The starting design is a 65-residue minibinder that lays two helices and their connecting loop against a uracil-DNA glycosylase-like domain-containing protein from Salisediminibacterium.

Target sequence: MKLYSMNPVVDREPRVLILGSMPGAKSLDAQMYYANPRNHFWPILGSYFDQEIRNFTDSEKLHFAKAHHLALWDVLAECEREGSLDSAIRHETYNPIHRLINDYPSIIKIGCNGTKAYNSLINYQKTNGALSVAIEKLPSTSPVPGKNVLSYKEKENVWHAFLQEAFSAK

Starting design: EMEELTKIEKAVDSANNAVADWIGKYGSDEMDPNASPVTKRMWDLYNSLDLALYIVLQAKREVAQ

The predicted pose of the binder on its target:
């Protein structure tokens, strides 16, 4: 089954681009970033800005992210799920990330939401050339922490430090 | 027809939440090259159930149209 990712959430003067790898089922169905109620992204963003974001509608969440100079996207444009011998090799394509950075030169930093997103972006650069902005791997906001994975509070602290540094930089 | 699809959706979602909870308690990161064989199988199951959930959601959209 071939899956397609979503359009970027971006407006005017984004400072930080947050990249996932590929949206999950609930996000694809809702056409909304991090729509799974168990995903920590919106609570972490809300606590950074001292807002009760979980009470926002989807439209209000997207507006809030853009108003705070965040852009949201995913590294993969499309992929196939494994299922048969013929699909043992996944068919993946990348979103045109260089085009987004060129169109929005205010972006100074990329935060990769999880190791899969980070590794995908590194592989993207091998084919498409290095991006001119700083790239940082962030702990996944997915509700599936591993045994040696950060607690919610530890994840929140790492994300908040990233946001603080990004919004303090020149 | 829609009621039965909603029951299937909830069952798949519930199973996938339980798999996620198991991985969180006993497993390791999806990209951990040293993950145990059981952890690797539970990630495969998680990814399969996420795809199954999407299929049920698409079926519900088709019935609703």
């Amino acid at each position: 089954m071939k899956l397609y990712s979503m359009n970027p959430v971006v407006d005017r003067e984004p400072r930080v681009l947050i990249l996932g790898s590929m949206p999950g089922a609930k996000s694809l169905d809702a056409q909304m970033y991090y729509a799974n109620p168990r995903n920590h992204f919106w609570p972490i963003l809300g606590s950074y800005f001292d807002q009760e974001i979980r009470n926002f509608t989807d439209s209000e969440k997207l507006h809030f992210a853009k108003a705070h100079h965040l852009a949201l996207w995913d590294v993969l444009a499309e992929c196939e799920r494994e299922g048969s011998l013929d699909s043992a090799i996944r068919h993946e394509t990348y979103n045109p990330i260089h085009r987004l950075i060129n169109d929005y030169p205010s972006i100074i930093k990329i935060g990769c939401n999880g190791t899969k997103a980070y590794n995908s972006l590194i592989n993207y650069q091998k084919t498409n050339g290095a991006l001119s902005v700083a790239i940082e791997k962030l702990p996944s906001t997915s509700p599936v922490p591993g045994k040696n994975v950060l607690s919610y509070k530890e994840k929140e602290n790492v994300w908040h430090a990233f946001l603080q540094e990004a919004f303090s930089a020149k | 027809e829609m009621e039965e699809l909603t029951k299937i959706e909830k069952a798949v979602d519930s199973a996938n939440n339980a798999v996620a909870d198991w991985i969180g308690k006993y497993g390791s990161d999806e990209m951990d090259p040293n993950a145990s064989p059981v952890t690797k199988r539970m990630w495969d199951l998680y990814n399969s159930l996420d795809l199954a959930l999407y299929i049920v959601l698409q079926a519900k959209r088709e019935v609703a149209q």

On the binder's first helix, D13 and D21 form salt bridges with target K26 and R38, while A20 and I23 rest against target V144. The binder's loop reaches target T115 and K116. Its second helix covers target M1, L3, A25 and L28, with salt bridges from D50 to target R81 and from R61 to target D29.

All structures and outcomes here are model predictions, so experiments might show something different. Every replacement is made in the binder, and each candidate is built from and compared with the running best, initially the starting design.

## Candidate 1

With Y26R and L57N, the predicted effect is strongly negative. The model cannot place this candidate reliably, so its contacts are unknown. Binder Y26, on the first helix, had no consistent target contact, whereas L57, on the second, lay against target D29. A polar asparagine may fill that spot poorly, though either replacement could be responsible.

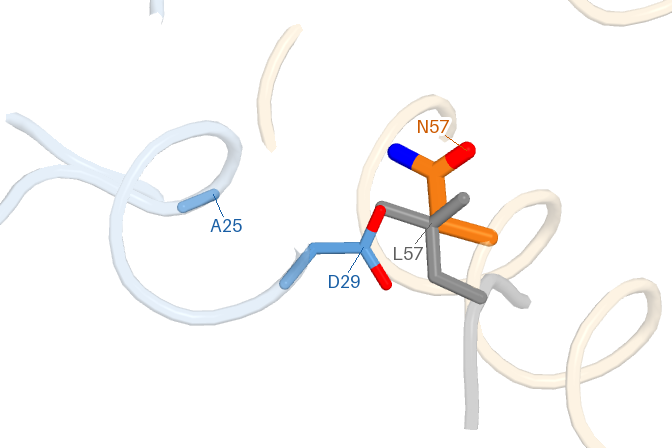
L57N is shown near target A25 and D29, with the old side chain gray, the new one orange and target residues blue. Throughout, dashed lines are the polar contacts of just the one model drawn; the text counts only contacts that most of the models share.

## Candidate 2

G24M, S28Q and R61Y together score far below the starting design and yield no dependable pose. Binder G24 and S28 only brushed the target loop around G146. Second-helix R61 gave target D29 a salt bridge and a backbone hydrogen bond, and losing that charge pair is one plausible cost.

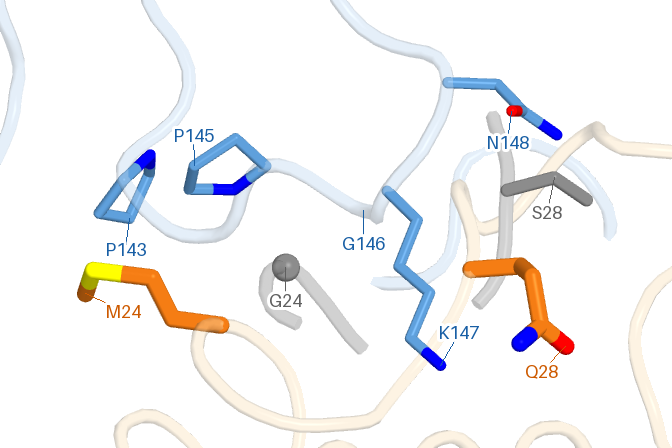
G24M and S28Q are shown beside target P145, G146 and K147.

## Candidate 3

K25H with L57I is predicted to impair binding severely, and the pose is uncertain. First-helix K25 merely grazed target K147. Isoleucine keeps binder position 57 hydrophobic but branches closer to the backbone than leucine, which may fit less well against target D29.

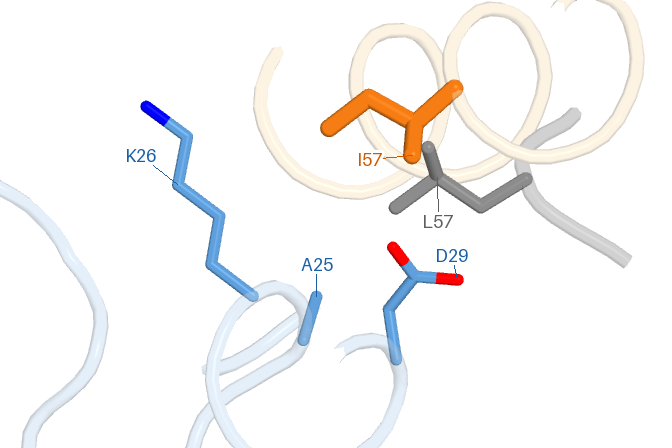
L57I is shown with target A25, K26 and D29.

## Candidate 4

W43Y and Y54V, both on the second helix, come out behind in the prediction, without a trustworthy pose. Binder W43 leaned on target V144, and Y54 spanned target M1, L3, A25 and L28. Both side chains shrink, and valine is probably too short to cover that broad, nonpolar patch.

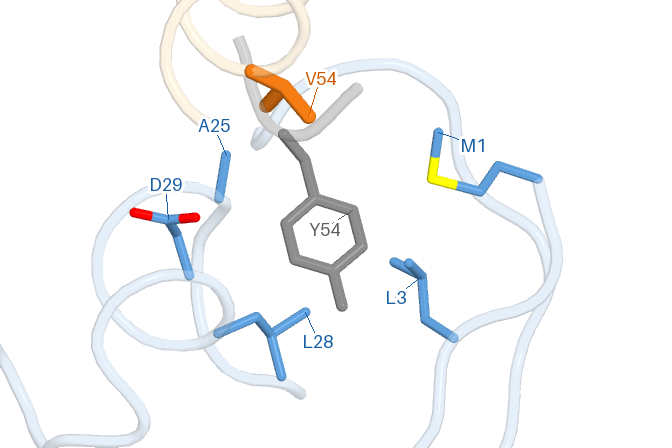
Y54V is shown among target M1, L3, A25, L28 and D29.

## Candidate 5

With N16K, Q58R and E62V, predicted affinity increases. On the second helix, Q58 hardly met target D29, while R58 lies against target M1, perhaps using its long aliphatic stem. On the first, K16 newly grazes target N36, and neighboring N17 gains a hydrogen bond to target R38. Binder position 62 stays out of steady contact. The gain cannot be apportioned, and all three enter the running best.

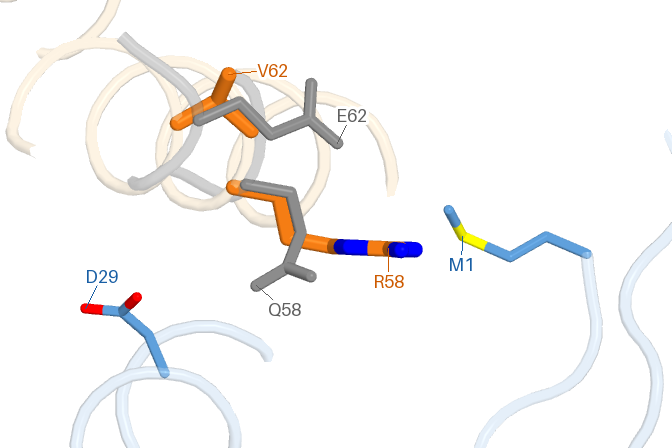
Q58R and E62V are shown with target M1 and D29.

## Candidate 6

L57I and R58G score far below the running best, with no reliable placement. Glycine removes the side chain that met target M1 and tends to destabilize helices. Every candidate replacing binder L57 has lost its pose, suggesting that leucine suits the spot by target D29, although it is never replaced alone.

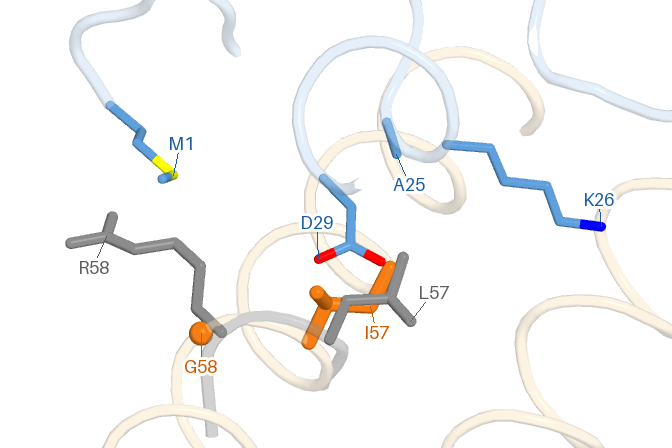
L57I and R58G are shown near target M1, A25 and D29.

## Candidate 7

K25E, M31V and L51A leave the prediction essentially unchanged. Binder position 25 makes no steady contact with either charge, and V31, in the loop, meets target T115 and K116 as methionine did. A51 only skims target M1 and R81, where leucine sat snugly, and binder D44 loses contact with target L85. These contacts may contribute little, or the effects may cancel. None of the replacements is kept.

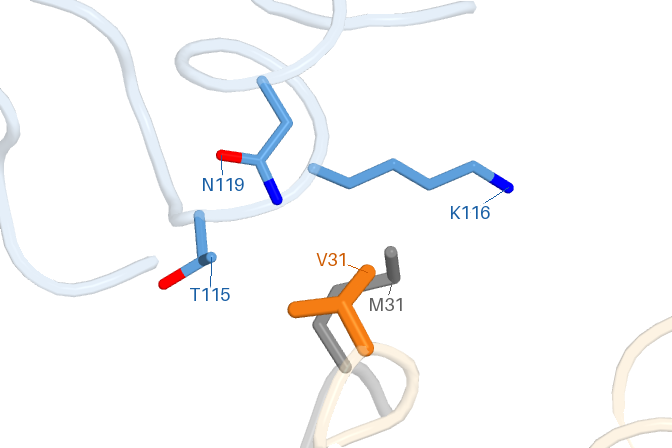
M31V is shown beside target T115, K116 and N119.

## Candidate 8

For G24Y with D29E, the predicted effect is positive. Where first-helix glycine only brushed the target loop, tyrosine rests on target P145, a favorable pairing of rings. In the binder's loop, E29 touches target T115 lightly, as aspartate did, and now just reaches V149. Binder D50 also gains contact with target G24. The added contact may explain the result, and this becomes the running best.

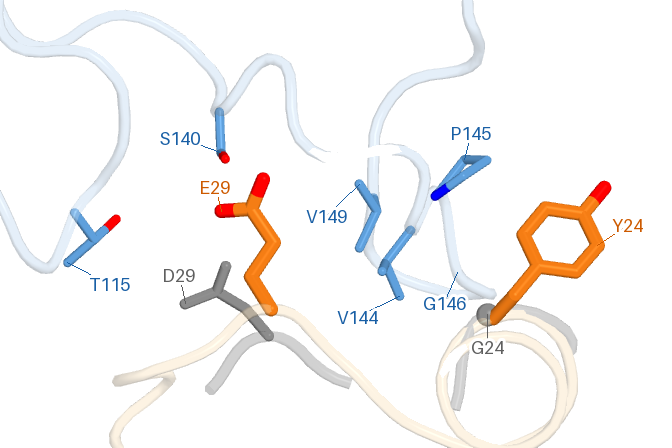
G24Y and D29E are shown with target T115, P145 and V149.

## Candidate 9

Predicted affinity decreases sharply with D21N and I55W. Neutral N21 loses the first helix's salt bridge to target R38, and binder N17 no longer lies against that arginine. On the second helix, W55 meets target M1 as isoleucine did. The lost charge pair is the likelier cause, although tryptophan's bulk could contribute.

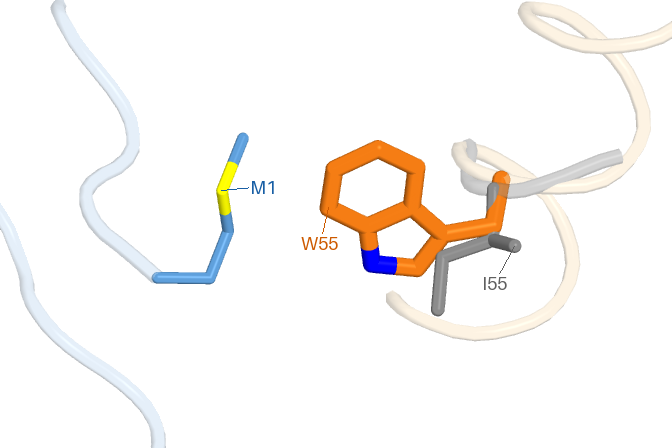
I55W is shown next to target M1.

## Candidate 10

Y24F and E30K come out far behind in the prediction. Binder F24 still rests on target P145, but the loop's salt bridge from E30 to target K116 disappears, as does the contact between binder D50 and target G24. Swapping a complementary charge for a like one probably matters more than removing tyrosine's hydroxyl.

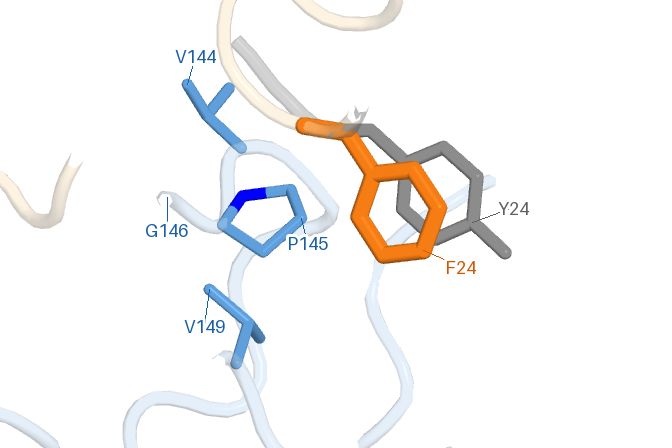
Y24F is shown beside target V144, P145 and G146.

## Candidate 11

Y24Q, D44E and I55S are predicted to impair binding greatly, and the model settles on no clear pose. The binder gives up the ring on target P145 and the hydrophobic side chain on target M1, while second-helix D44 had only grazed target L85. Small, polar serine seems a poor partner for methionine, but its share is unknown.

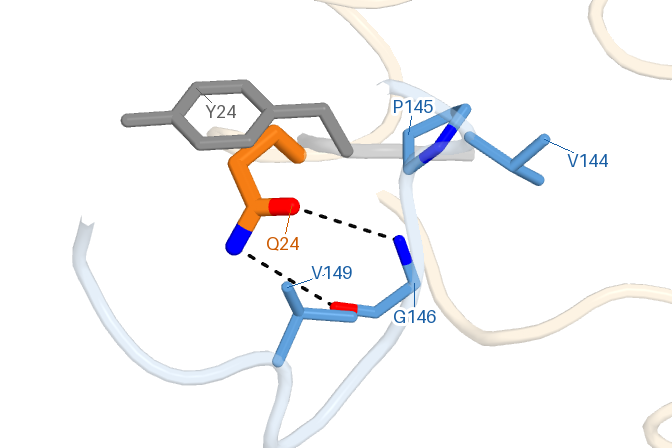
Y24Q is shown near target V144, P145 and G146.

## Candidate 12

The combination of A20H, I23E and D44N scores far below the running best. The pose shifts. On the first helix, H20 keeps alanine's contact with target V144, but E23 loses isoleucine's, plausibly because a charge suits that nonpolar surface badly. Binder W43 also leaves V144, and E30 loses its salt bridge to target K116. New contacts do not compensate: binder N44 lies against target L85 and hydrogen-bonds to its backbone, and Y54 reaches target D29.

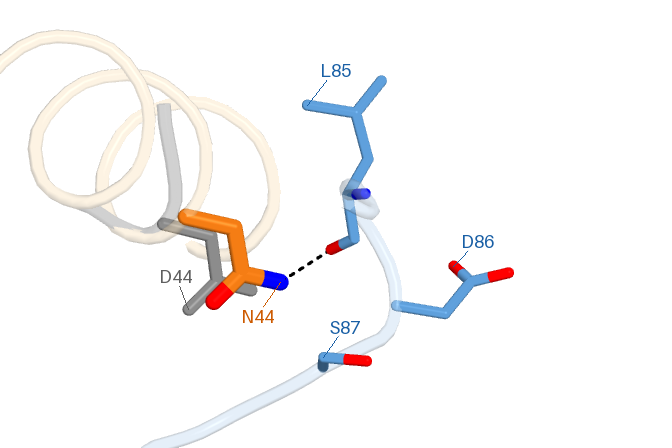
D44N is shown with target L85, D86 and S87.

## Candidate 13

Y24G with M31E is predicted to improve binding. The restored glycine trades ring contact on target P145 for backbone-to-backbone hydrogen bonding with target P145, G146 and K147, perhaps by allowing a closer approach. Binder M31 lay against target T115 and K116; E31 stays on K116, whose charge it complements, and hydrogen-bonds to target N119. Binder E29 gains a hydrogen bond to the backbone of target T115, and E30 settles against K116. The earlier glycine lacked this backbone bonding, so its surroundings probably matter. Both replacements pass into the running best.

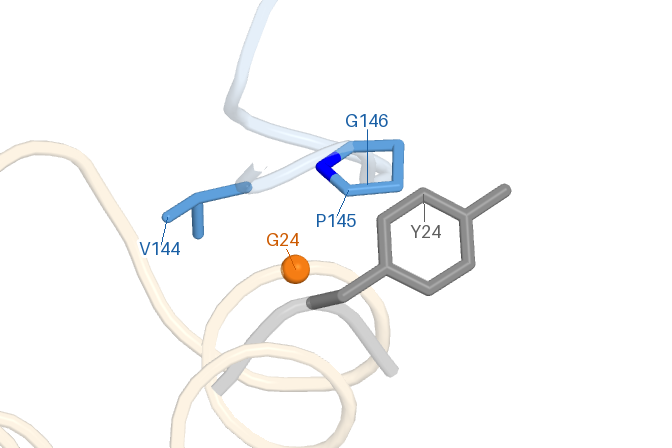
Y24G is shown beside target V144, P145 and G146.

## Candidate 14

The predicted effect of K25R and D50T is strongly negative, with no credible pose. Binder K25 bonded to target P145 through its backbone, which arginine could also do. Second-helix D50 sat against target G24 and A25 and hydrogen-bonded to the latter's backbone. Threonine may be unable to reproduce that fit, making it the likelier cause.

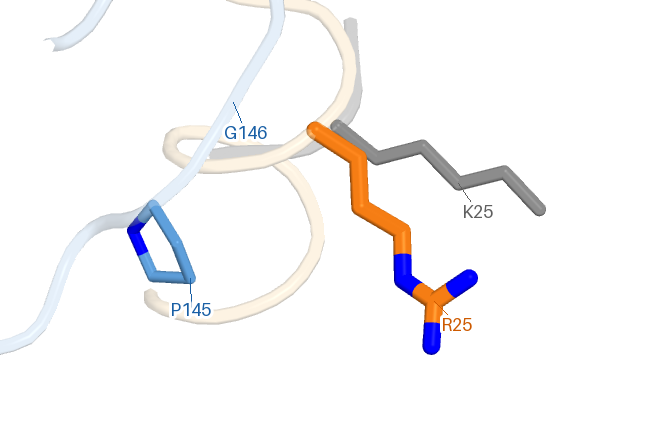
K25R, laid onto the earlier design's pose, is shown with target P145 and G146.

## Candidate 15

With D21L and E30A, predicted affinity decreases. Binder L21 finds target P145 but forfeits the salt bridge to R38, while A30 gives up K116 and only skims T115. Binder E29 loses its bond to the backbone of target T115, W43 leaves target V144, and D44 approaches the like-charged target D86. One new nonpolar contact apparently cannot offset these changes.

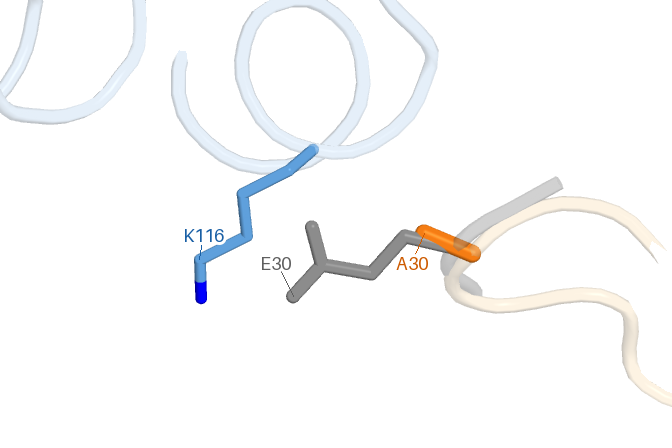
E30A is shown next to target K116.

## Candidate 16

E29N and L51D come out far behind in the prediction. The shorter N29 loses the binder loop's hydrogen bonds to target T115 and merely brushes G146 and K147. Binder E30 lies less closely against target K116, and E31 loses its bond to N119. On the second helix, D51 trades target L3 for M1 and adds a salt bridge to R81, while D44 gains contact with target L85. The loop's losses may outweigh these gains, or a charge may suit position 51 poorly.

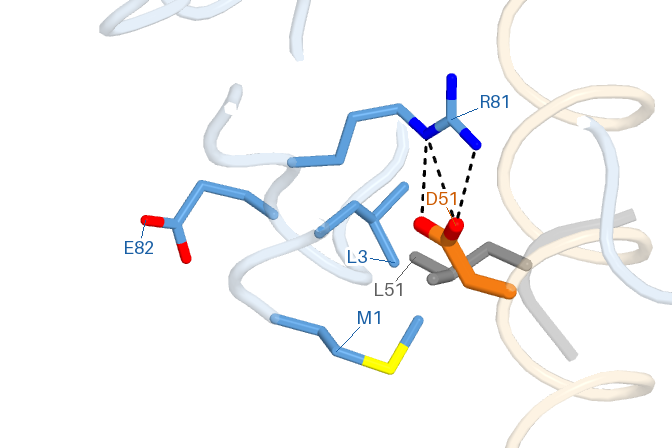
L51D is shown among target M1, L3, R81 and E82.

## What this target wants from a binder

Candidate 13 is the overall best, with a confidently modelled interface and predicted binding far better than the start's. It carries N16K, D29E, M31E, Q58R and E62V, with position 24 back at glycine.

Final design: EMEELTKIEKAVDSAKNAVADWIGKYGSEEEDPNASPVTKRMWDLYNSLDLALYIVLRAKRVVAQ

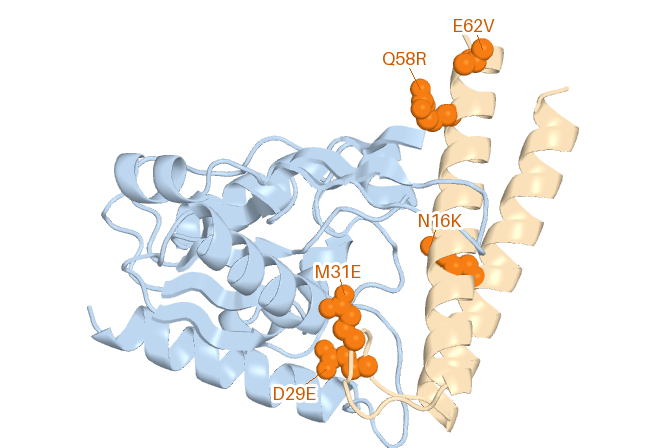
The final complex is shown with the target pale blue, the binder pale orange and side chains that differ from the start as orange spheres.

Because replacements always came in groups, preferences at single positions are inferences. The predictions favor acidic binder residues facing the target's positive charges: D21 at R38, E30 at K116 and the untested D13 at K26. They also favor glutamates at binder positions 29 and 31, hydrogen-bonding to target T115 and N119. Binder position 24 works as tyrosine in one setting, but the best design uses glycine, with backbone bonds to the target's P145 loop.

The favored nonpolar contacts put binder I23 and W43 on target V144, a large aromatic Y54 across target M1, L3, A25 and L28, and I55 and the long R58 on target M1. Binder D50 bonds to the backbone of target A25, while L57 and R61 meet target D29 through shape and charge.

The predictions argue against removing the acids at binder positions 21, 30 and 50, shrinking Y54, replacing L57, or putting polar side chains at 23 and 55. An extra salt bridge or hydrogen bond is a poor bargain when established contacts are lost with it.